Changes to an antibody Fv against a cupin protein

The target is the cupin type-2 domain-containing protein from Parahaliea mediterranea.

Target sequence (residues named without a prefix): MCSLDEIKERLTGEPVEYLEFMRLPSLSCGLYRLGKGSNDMQSPHDDDEVYYVLEGHAMMEIGGERKSVGPGSIVFVGATESHSFFEIDEDMLLLVFFAAASPLVQDSKSRATRYDRFRREAPN

Starting Fv (heavy chain H: and light chain L:, each numbered sequentially): VH: QVQLQQSGAELAKPGASVNLSCKASGYGFTKYRIHWVKQRPGQGLEWIGYIHLDHGYASYNQQFKDKATLTADKSSSTAYMQLSRLTYEDSSVYYCARLMGNQPGRTITEAVWGTGTTVTVSS VL: DVLMTQIPLSLPVSLGDQASISCRSSQNLNASNGFNFFEWYLQKPGQSPKLLIYKASNRDSGVPDRFSGSGSGTDFTLKISRVEAEDLGVYYCFQSIYLPLTFGSGTKLEIK

Modelled complex:
């Protein structure tokens, strides 16, 4: 068990930061920081996502629909759905949950789950 | 194999407009951003903006928001850039590109650039 | 806008030399592990830019191991341990943290 305040203290203050604080085989959780004016250049991925906006204001684009988001906004992004935050007017802080959508969408031998791909892309 | 095929060279007079195209081919490419980059002769690279092929949302470098208009045709997987009110400063090579994403664990793992379209503005 | 300053602007070399190119950003480009915040490109004469290095130090597929990238924050370096003829062209650094996306001024690697 951990509190949001404890997790926030682990942030380093970098303009773009993702801090994973929980990892399970089918679910991961992290804290995502997007500084004002930063670039959220996301690619489609195989996991379902839920964003919960803790702080800041931005626009959210998902599947061609545009919507403003701010504290308390909850956004579901289905696996492989195009999405990004843009017009980031204030430093953003988001709670993010990733869940495996379905093993049947992936080649189980060569395909990574969200957390496997995250690990392979991280600097070593 | 992912490829970006750009339209041919353009010759235009000052004050005119031109339309450049960038056709994407390859599996799943329409769900990604197509970036546009300007390079004047003998000069560096300037980022113009990007567009999503699947829904047409575009984002611009402020320097180009009154010069460039980005559009997309999802059915043909083609991005377009219109350059308006041309001046001699607009004479350049214009590239379209798929850049790598900046997020960890994403599916795009390579950058792909078109061969460029030369625009020449002359009297 | 993040200004990306490269040094030198021109780097004359003999084949087989070691080459070193610096890029300095006007803002801190730190990001969490795994984020792709900084890249190096090579543009050979008459060609489109090609990615060499991403995440400041990772070689793109097919890039020879004589290329190495390093650095963090505001200071980044690209090294070529033994320059070959195919390495000639203009090198650009690139940041992907802040909009607008920005390239460095360029470093032309050319024969003495």
């Amino acid at each position: 068990m951990c509190s949001l305040d404890e997790i926030k203290e682990r942030l380093t203050g970098e303009p773009v930061e993702y801090l994973e604080f929980m990892r399970l085989p089918s679910l991961s959780c992290g804290l995502y920081r997007l500084g004002k004016g930063s670039n959220d250049m996301q690619s489609p991925h195989d996991d379902d996502e839920v964003y919960y906006v803790l702080e800041g204001h931005a626009m959210m684009e998902i599947g061609g629909e545009r919507k403003s988001v701010g504290p308390g906004s909850i956004v579901f992004v289905g696996a492989t759905e195009s999405h990004s935050f843009f017009e980031i007017d204030e430093d953003m802080l988001l709670l993010v949950f990733f869940a495996a959508a379905s093993p049947l969408v992936q080649d189980s031998k060569s395909r990574a789950t969200r957390y496997d791909r995250f690990r392979r892309e991280a600097p070593n | 194999q992912v490829q970006l095929q750009q339209s041919g060279a353009e010759l235009a007079k000052p004050g005119a407009s031109v339309n450049l195209s960038c056709k994407a081919s390859g599996y799943g490419f329409t769900k990604y951003r197509i970036h546009w980059v300007k390079q004047r002769p003998g000069q560096g690279l300037e980022w113009i903006g990007y567009i999503h092929l699947d829904h047409g949302y575009a984002s611009y470098n402020q320097q180009f928001k009154d010069k460039a208009t980005l559009t997309a045709d999802k059915s043909s997987s083609t991005a377009y850039m219109q350059l308006s009110r041309l001046t001699y400063e607009d004479s350049s090579v214009y590239y379209c590109a798929r850049l790598m994403g900046n997020q960890p664990g994403r599916t795009i793992t390579e950058a792909v650039w078109g061969t460029g379209t030369t625009v020449t503005v002359s009297s | 806008d993040v200004l990306m300053t490269q040094i030198p602007l021109s780097l004359p070399v003999s084949l087989g030399d070691q080459a070193s190119i610096s890029c300095r950003s006007s803002q801190n480009l730190n990001a969490s592990n795994g984020f792709n915040f900084f890249e190096w490109y090579l543009q050979k004469p008459g060609q489109s830019p090609k990615l060499l290095i991403y995440k400041a130090s990772n070689r793109d597929s097919g890039v020879p191991d004589r290329f190495s990238g390093s650095g963090s924050g505001t200071d980044f370096t690209l090294k070529i341990s033994r320059v070959e003829a195919e390495d000639l062209g203009v090198y650009y650094c690139f940041q992907s943290i802040y909009l607008p996306l920005t390239f460095g001024s360029g470093t032309k690697l050319e024969i003495k």

Every structure and outcome here is a computed view of the interface, not a laboratory measurement.

Does the mutant with G to S at position H:101 outperform the running best, here the starting design, at binding?

Result: No, they are predicted to perform alike. Glycine only grazes M41 and S43, whereas serine rests against M41 and hydrogen-bonds to S43. Lost contacts with Q42 and P44 may offset that gain. The change is dropped.

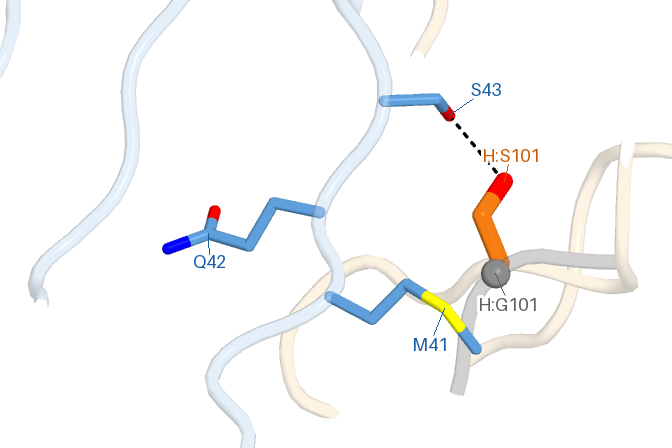
G to S at H:101 near M41, Q42 and S43, with the old side chain gray, the new one orange and target residues blue. Here and below, any dashes link polar atoms that lie close in one sampled model; some don't hold up in repeat predictions, and the text doesn't count them.

How do H to W at position H:52, T to G at H:107 and L to T at L:99 affect complex formation?

Result: It is predicted to be favoured, making this the running best. Histidine made only glancing contact, but the larger tryptophan hydrogen-bonds to E61 and lies against E61, S82 and H83. The pose shifts, H:107 loses its bond to the P44 backbone, and L:99 keeps G37 but releases N39. No change can be credited separately here.

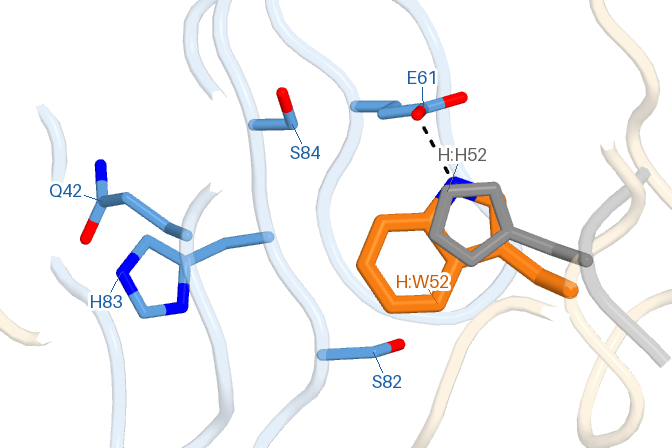
H to W at H:52 beside E61, S82 and H83.

If I to L were made at position L:97, would binding suffer?

Result: No, it is expected to hold steady. Both hydrophobic side chains cover P15 and V16, and the backbone bond to N39 persists. Isoleucine stays.

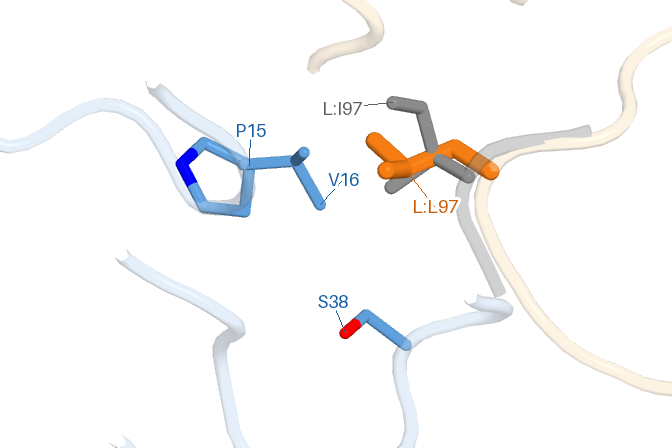
I to L at L:97 beside P15 and V16.

Does the mutant with D to S at position H:54 outperform the running best?

Result: No, it is predicted to underperform. Aspartate hydrogen-bonds to S82, while the shorter serine merely brushes G64. The pose shifts and H:W52 loses its bond to E61, suggesting that aspartate, which is retained, helps position this loop.

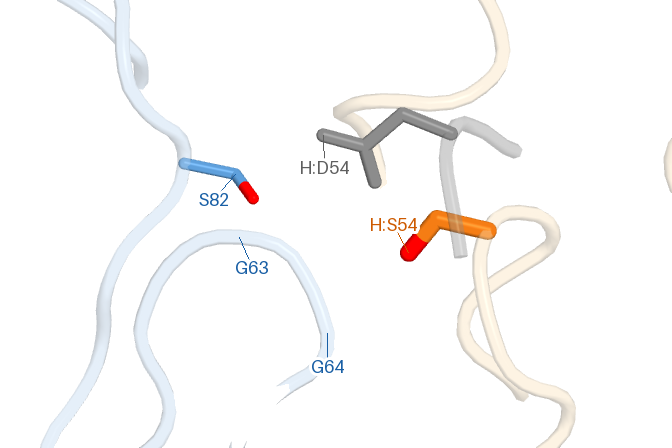
D to S at H:54 near G64 and S82.

What does H to Y at position H:55 do to complex formation?

Result: It is predicted to be strongly disfavoured, so histidine stays. Histidine nestles against G63 and G64 and bonds to the G63 backbone. Tyrosine may be too bulky there, but the mutant yields no reliable structure to check.

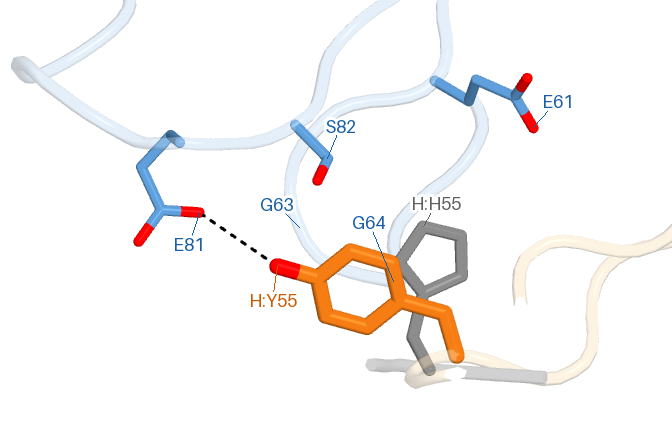
H to Y at H:55 near G63 and G64.

Would binding suffer with Q to R at position H:103, D to Y at L:60 and T to S at L:99?

Result: Yes, predicted binding suffers, and none is kept. H:103 trades contacts with S43, P44 and H45 for a salt bridge to D47, at the price of approaching positively charged R23. L:60 loses its salt bridge to R120, L:99 loses its backbone bond to G37, and the pose shifts. Any of these could contribute.

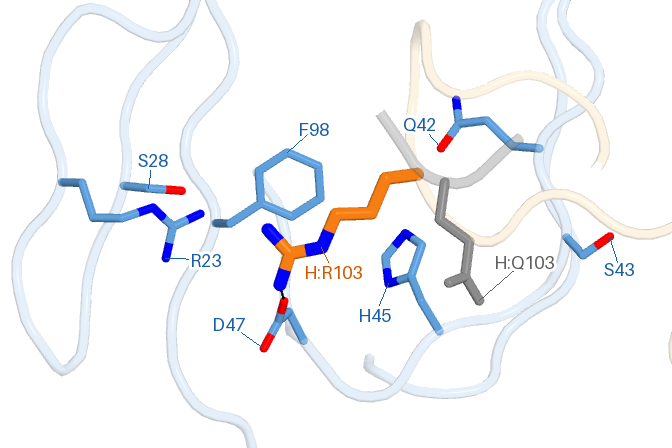
Q to R at H:103 near R23, S43, H45 and D47.

Does the mutant with R to P at position H:33, R to N at H:106 and I to Y at L:97 outperform the running best?

Result: No, it is predicted to underperform by far and is discarded. In the running best, H:R33 bonds to D40, Q42 and S84, H:R106 pairs with D47, and L:I97 covers P15 and V16. Proline cannot supply arginine's hydrogen bonds, but the mutant cannot be placed reliably, so the cause remains open.

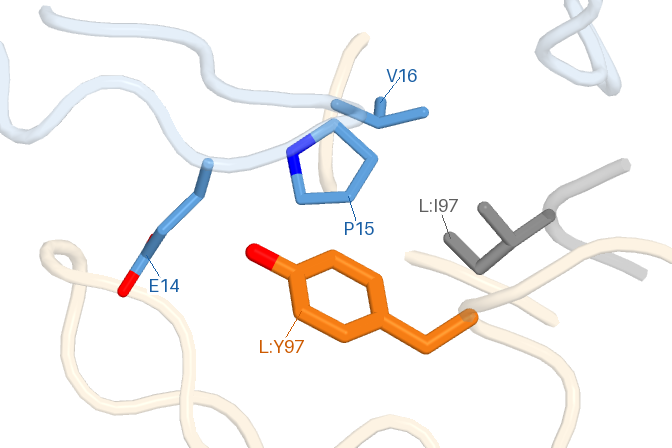
I to Y at L:97 near E14, P15 and V16.

How do Y to F at position H:57, T to N at L:99 and L to P at L:101 affect complex formation?

Result: It is predicted to be strongly favoured, and all three are carried forward. Without its hydroxyl, the H:57 ring gives up a bond to G64 and moves from E65 and R66 to E61 and F86, a plausible aromatic partner. L:N99 adds contact with N39 while holding G37, and L:P101 largely withdraws from N39 and M41. Their separate contributions are unknown.

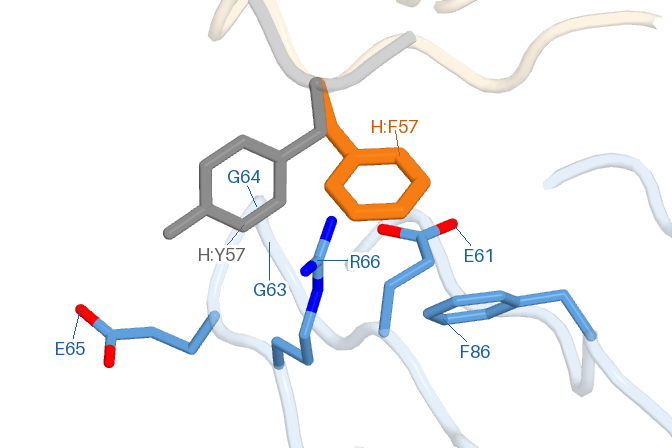
Y to F at H:57 among E61, G64, R66 and F86.

Would binding suffer with R to V at position H:33, S to D at L:32 and S to K at L:96?

Result: Yes, modelled binding suffers, and the running best stands. Valine loses arginine's bonds to S84 and the D40 and Q42 backbones. L:D32 leaves the stretch from E14 to Y18, perhaps repelled by its glutamates. L:K96 keeps its bond to N39 and reaches M41 in the shifted pose.

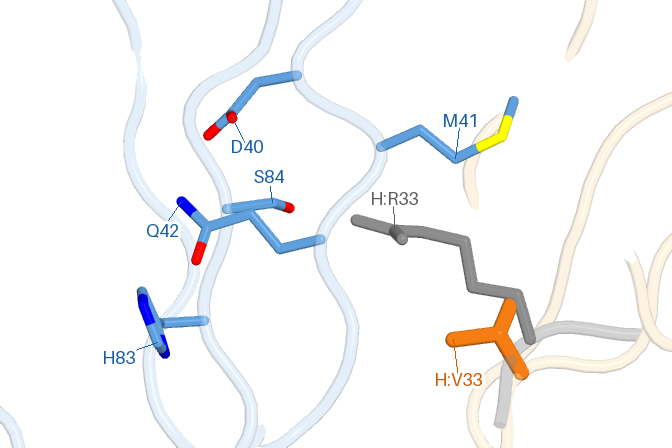
R to V at H:33 near D40, Q42 and S84.

Does the mutant with Q to G at position H:103 outperform the running best?

Result: Yes, it is predicted to outperform, and it takes over. Glutamine's packing against Q42 and S43 fades, but the pose shifts, H:N102 forms a backbone bond with Q42, and H:P104 meets F98. Glycine's small size and flexibility probably let the loop settle more closely.

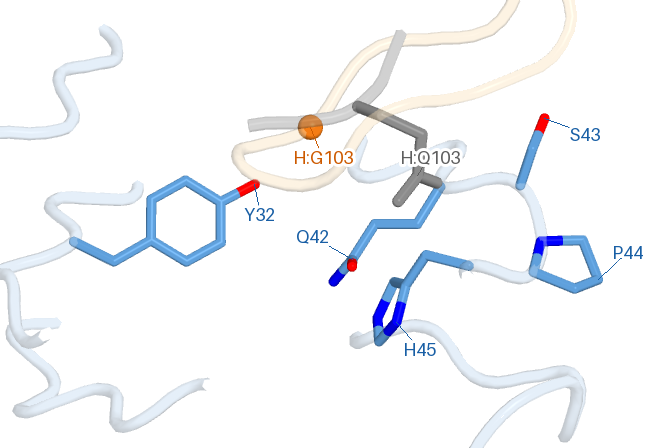
Q to G at H:103 near the target's Y32, Q42 and S43.

What do R to F at position H:33, K to R at L:55 and N to R at L:99 do to complex formation?

Result: It is predicted to be disfavoured, and all are dropped. Phenylalanine still touches M41 but loses arginine's hydrogen bonds to M41, Q42 and S84. L:55 makes no lasting contact either way, and L:R99 adds a bond to N39. H:33 is the likeliest cause, though it is not isolated.

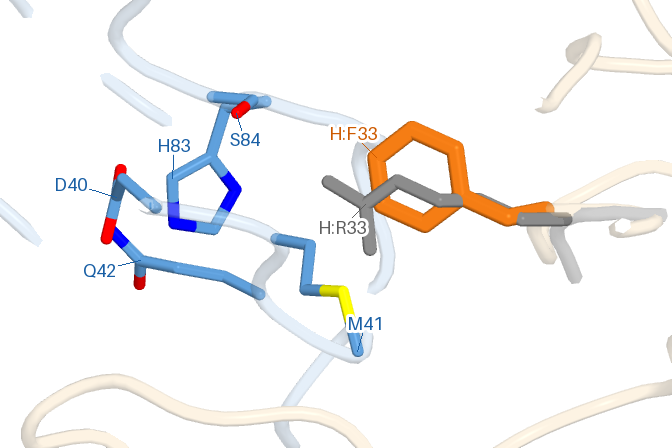
R to F at H:33 near M41, Q42 and S84.

If R to G were made at position H:106, would binding suffer?

Result: No, it is predicted to improve, giving a new running best. By now this arginine only skims S43 to D46, and glycine also makes little contact. As the pose shifts, H:K31 gains P44 and H:R33 bonds to D40, although L:S32 loses E17 and Y18. Removing a long, little-used side chain may help other residues seat.

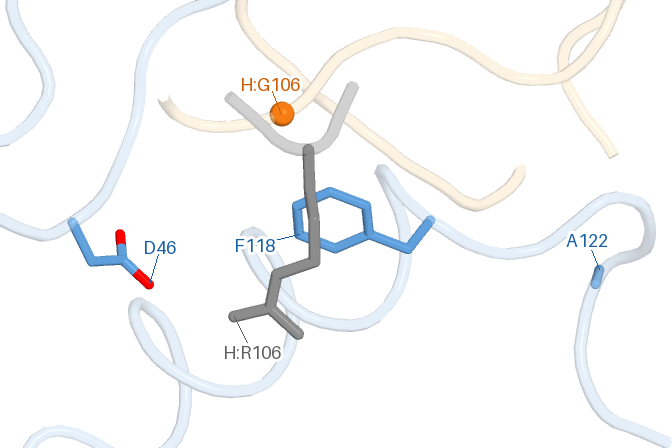
R to G at H:106 near D46 and F118.

Does the mutant with Y to F at position L:98 outperform the running best?

Result: No, their predicted binding is alike, and tyrosine stays. Either ring rests on P15, so the hydroxyl seems dispensable. Phenylalanine's added contacts with S38 and N39 bring no evident advantage.

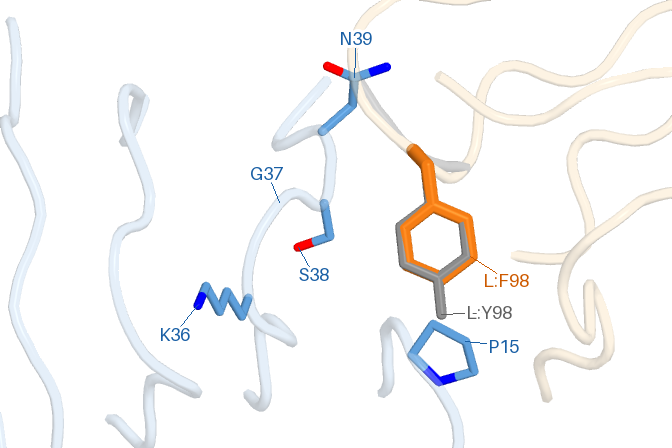
Y to F at L:98 beside P15, S38 and N39.

How do W to Y at position H:52, N to K at L:30 and S to R at L:61 affect complex formation?

Result: It is predicted to be strongly disfavoured, so none is adopted. H:Y52 keeps E61 and S82 but loses P44. L:30 still touches E14, and L:61 still has no stable target partner. The pose shifts, and both H:R33 and H:N102 lose their bonds to the Q42 backbone.

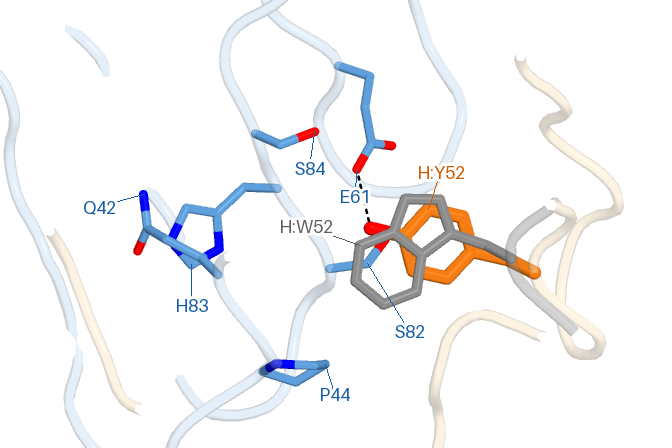
W to Y at H:52 near Q42, P44, E61 and S82.

If W to Y were made alone at position H:52, would binding suffer?

Result: Yes, it is predicted to suffer. Tyrosine retains S82 but loses P44 and the bond to E61, while H:R33 releases M41 and Q42. Tryptophan stays, its larger ring apparently spanning this site better than tyrosine or histidine.

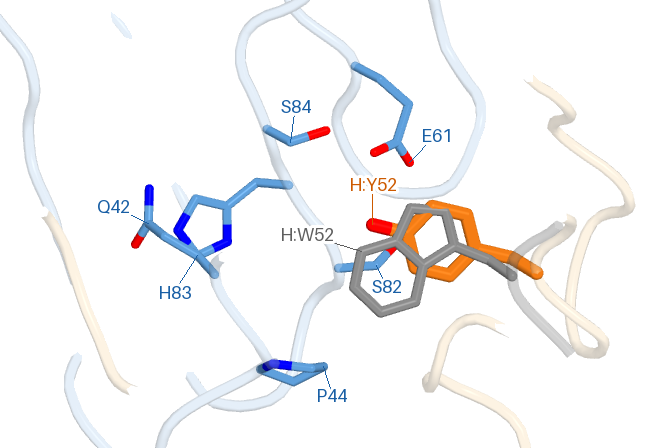
W to Y at H:52 beside P44, E61 and S82.

Does the mutant with N to R at position L:30 outperform the running best?

Result: No, it is predicted to fall far short, and asparagine stays. Arginine keeps the contact with E14 and even adds a salt bridge, so local contacts do not explain the outcome. The loss of H:N102's backbone bonds to M41 and Q42 may matter more.

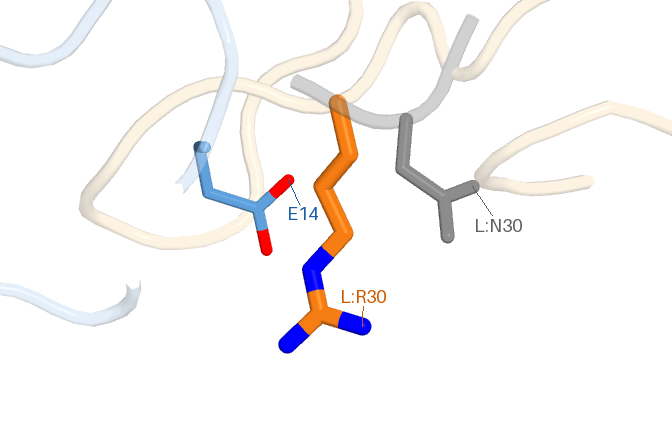
N to R at L:30 beside E14.

What does H to W at position H:35 do to complex formation?

Result: It is predicted to be disfavoured, and histidine is retained. Both rings contact M41, but with tryptophan the pose shifts and H:N102's backbone pairing moves from M41 and Q42 to S43. The extra bulk may push that loop out of register.

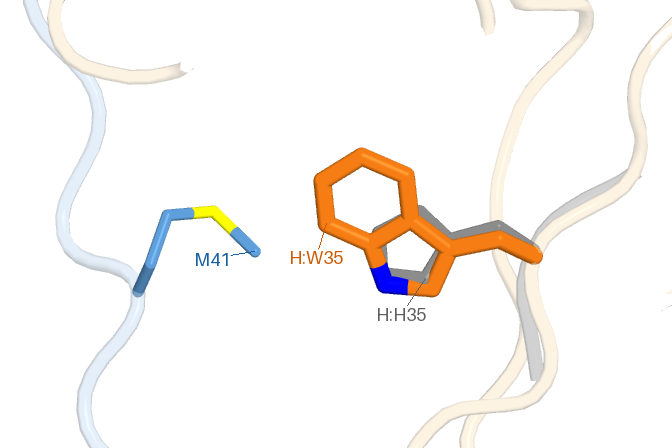
H to W at H:35 beside M41.

The overall best is the mutant that introduced glycine at H:106. It differs from the start by H:W52, H:F57, H:G103, H:G106, H:G107, L:N99 and L:P101, and it is predicted to bind far better, with a confidently modelled interface.

Final sequence: VH: QVQLQQSGAELAKPGASVNLSCKASGYGFTKYRIHWVKQRPGQGLEWIGYIWLDHGFASYNQQFKDKATLTADKSSSTAYMQLSRLTYEDSSVYYCARLMGNGPGGGITEAVWGTGTTVTVSS VL: DVLMTQIPLSLPVSLGDQASISCRSSQNLNASNGFNFFEWYLQKPGQSPKLLIYKASNRDSGVPDRFSGSGSGTDFTLKISRVEAEDLGVYYCFQSIYNPPTFGSGTKLEIK

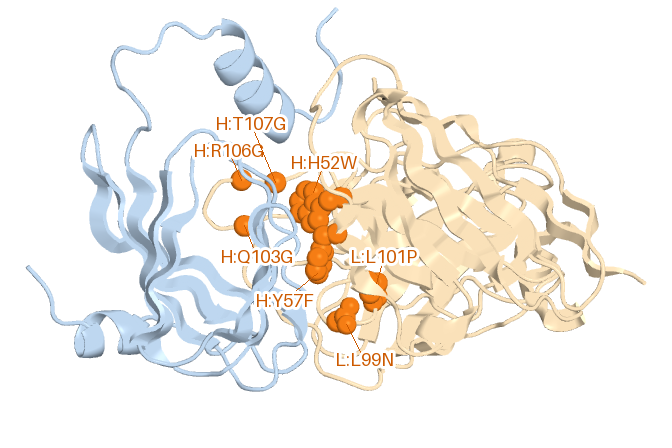
The final complex, with the target pale blue, the binder pale orange and side chains that differ from the start as orange spheres.

The predictions favour a binder that hydrogen-bonds to the target's backbone from G37 to Q42. Arginine at H:33 reaches D40 and Q42 as well as S84, H:N102 pairs with M41 and Q42, and the backbones of L:96, L:97 and L:99 hold N39 and G37. Glycines at H:103 and H:106 appear to help this arrangement settle.

Around E61, G64 and S82, the predictions favour tryptophan at H:52, aspartate at H:54 and histidine at H:55. Phenylalanine at H:57 is supported only together with L:N99 and L:P101. The patch from P15 to Y18 takes hydrophobic side chains: L:F35, isoleucine or leucine at L:97, and tyrosine or phenylalanine at L:98.

They argue against larger rings at H:35 and H:55 and against arginine at L:30, despite its salt bridge. Replacing H:R33, or placing aspartate at L:32, also looks unfavourable, though that evidence comes only from combined changes.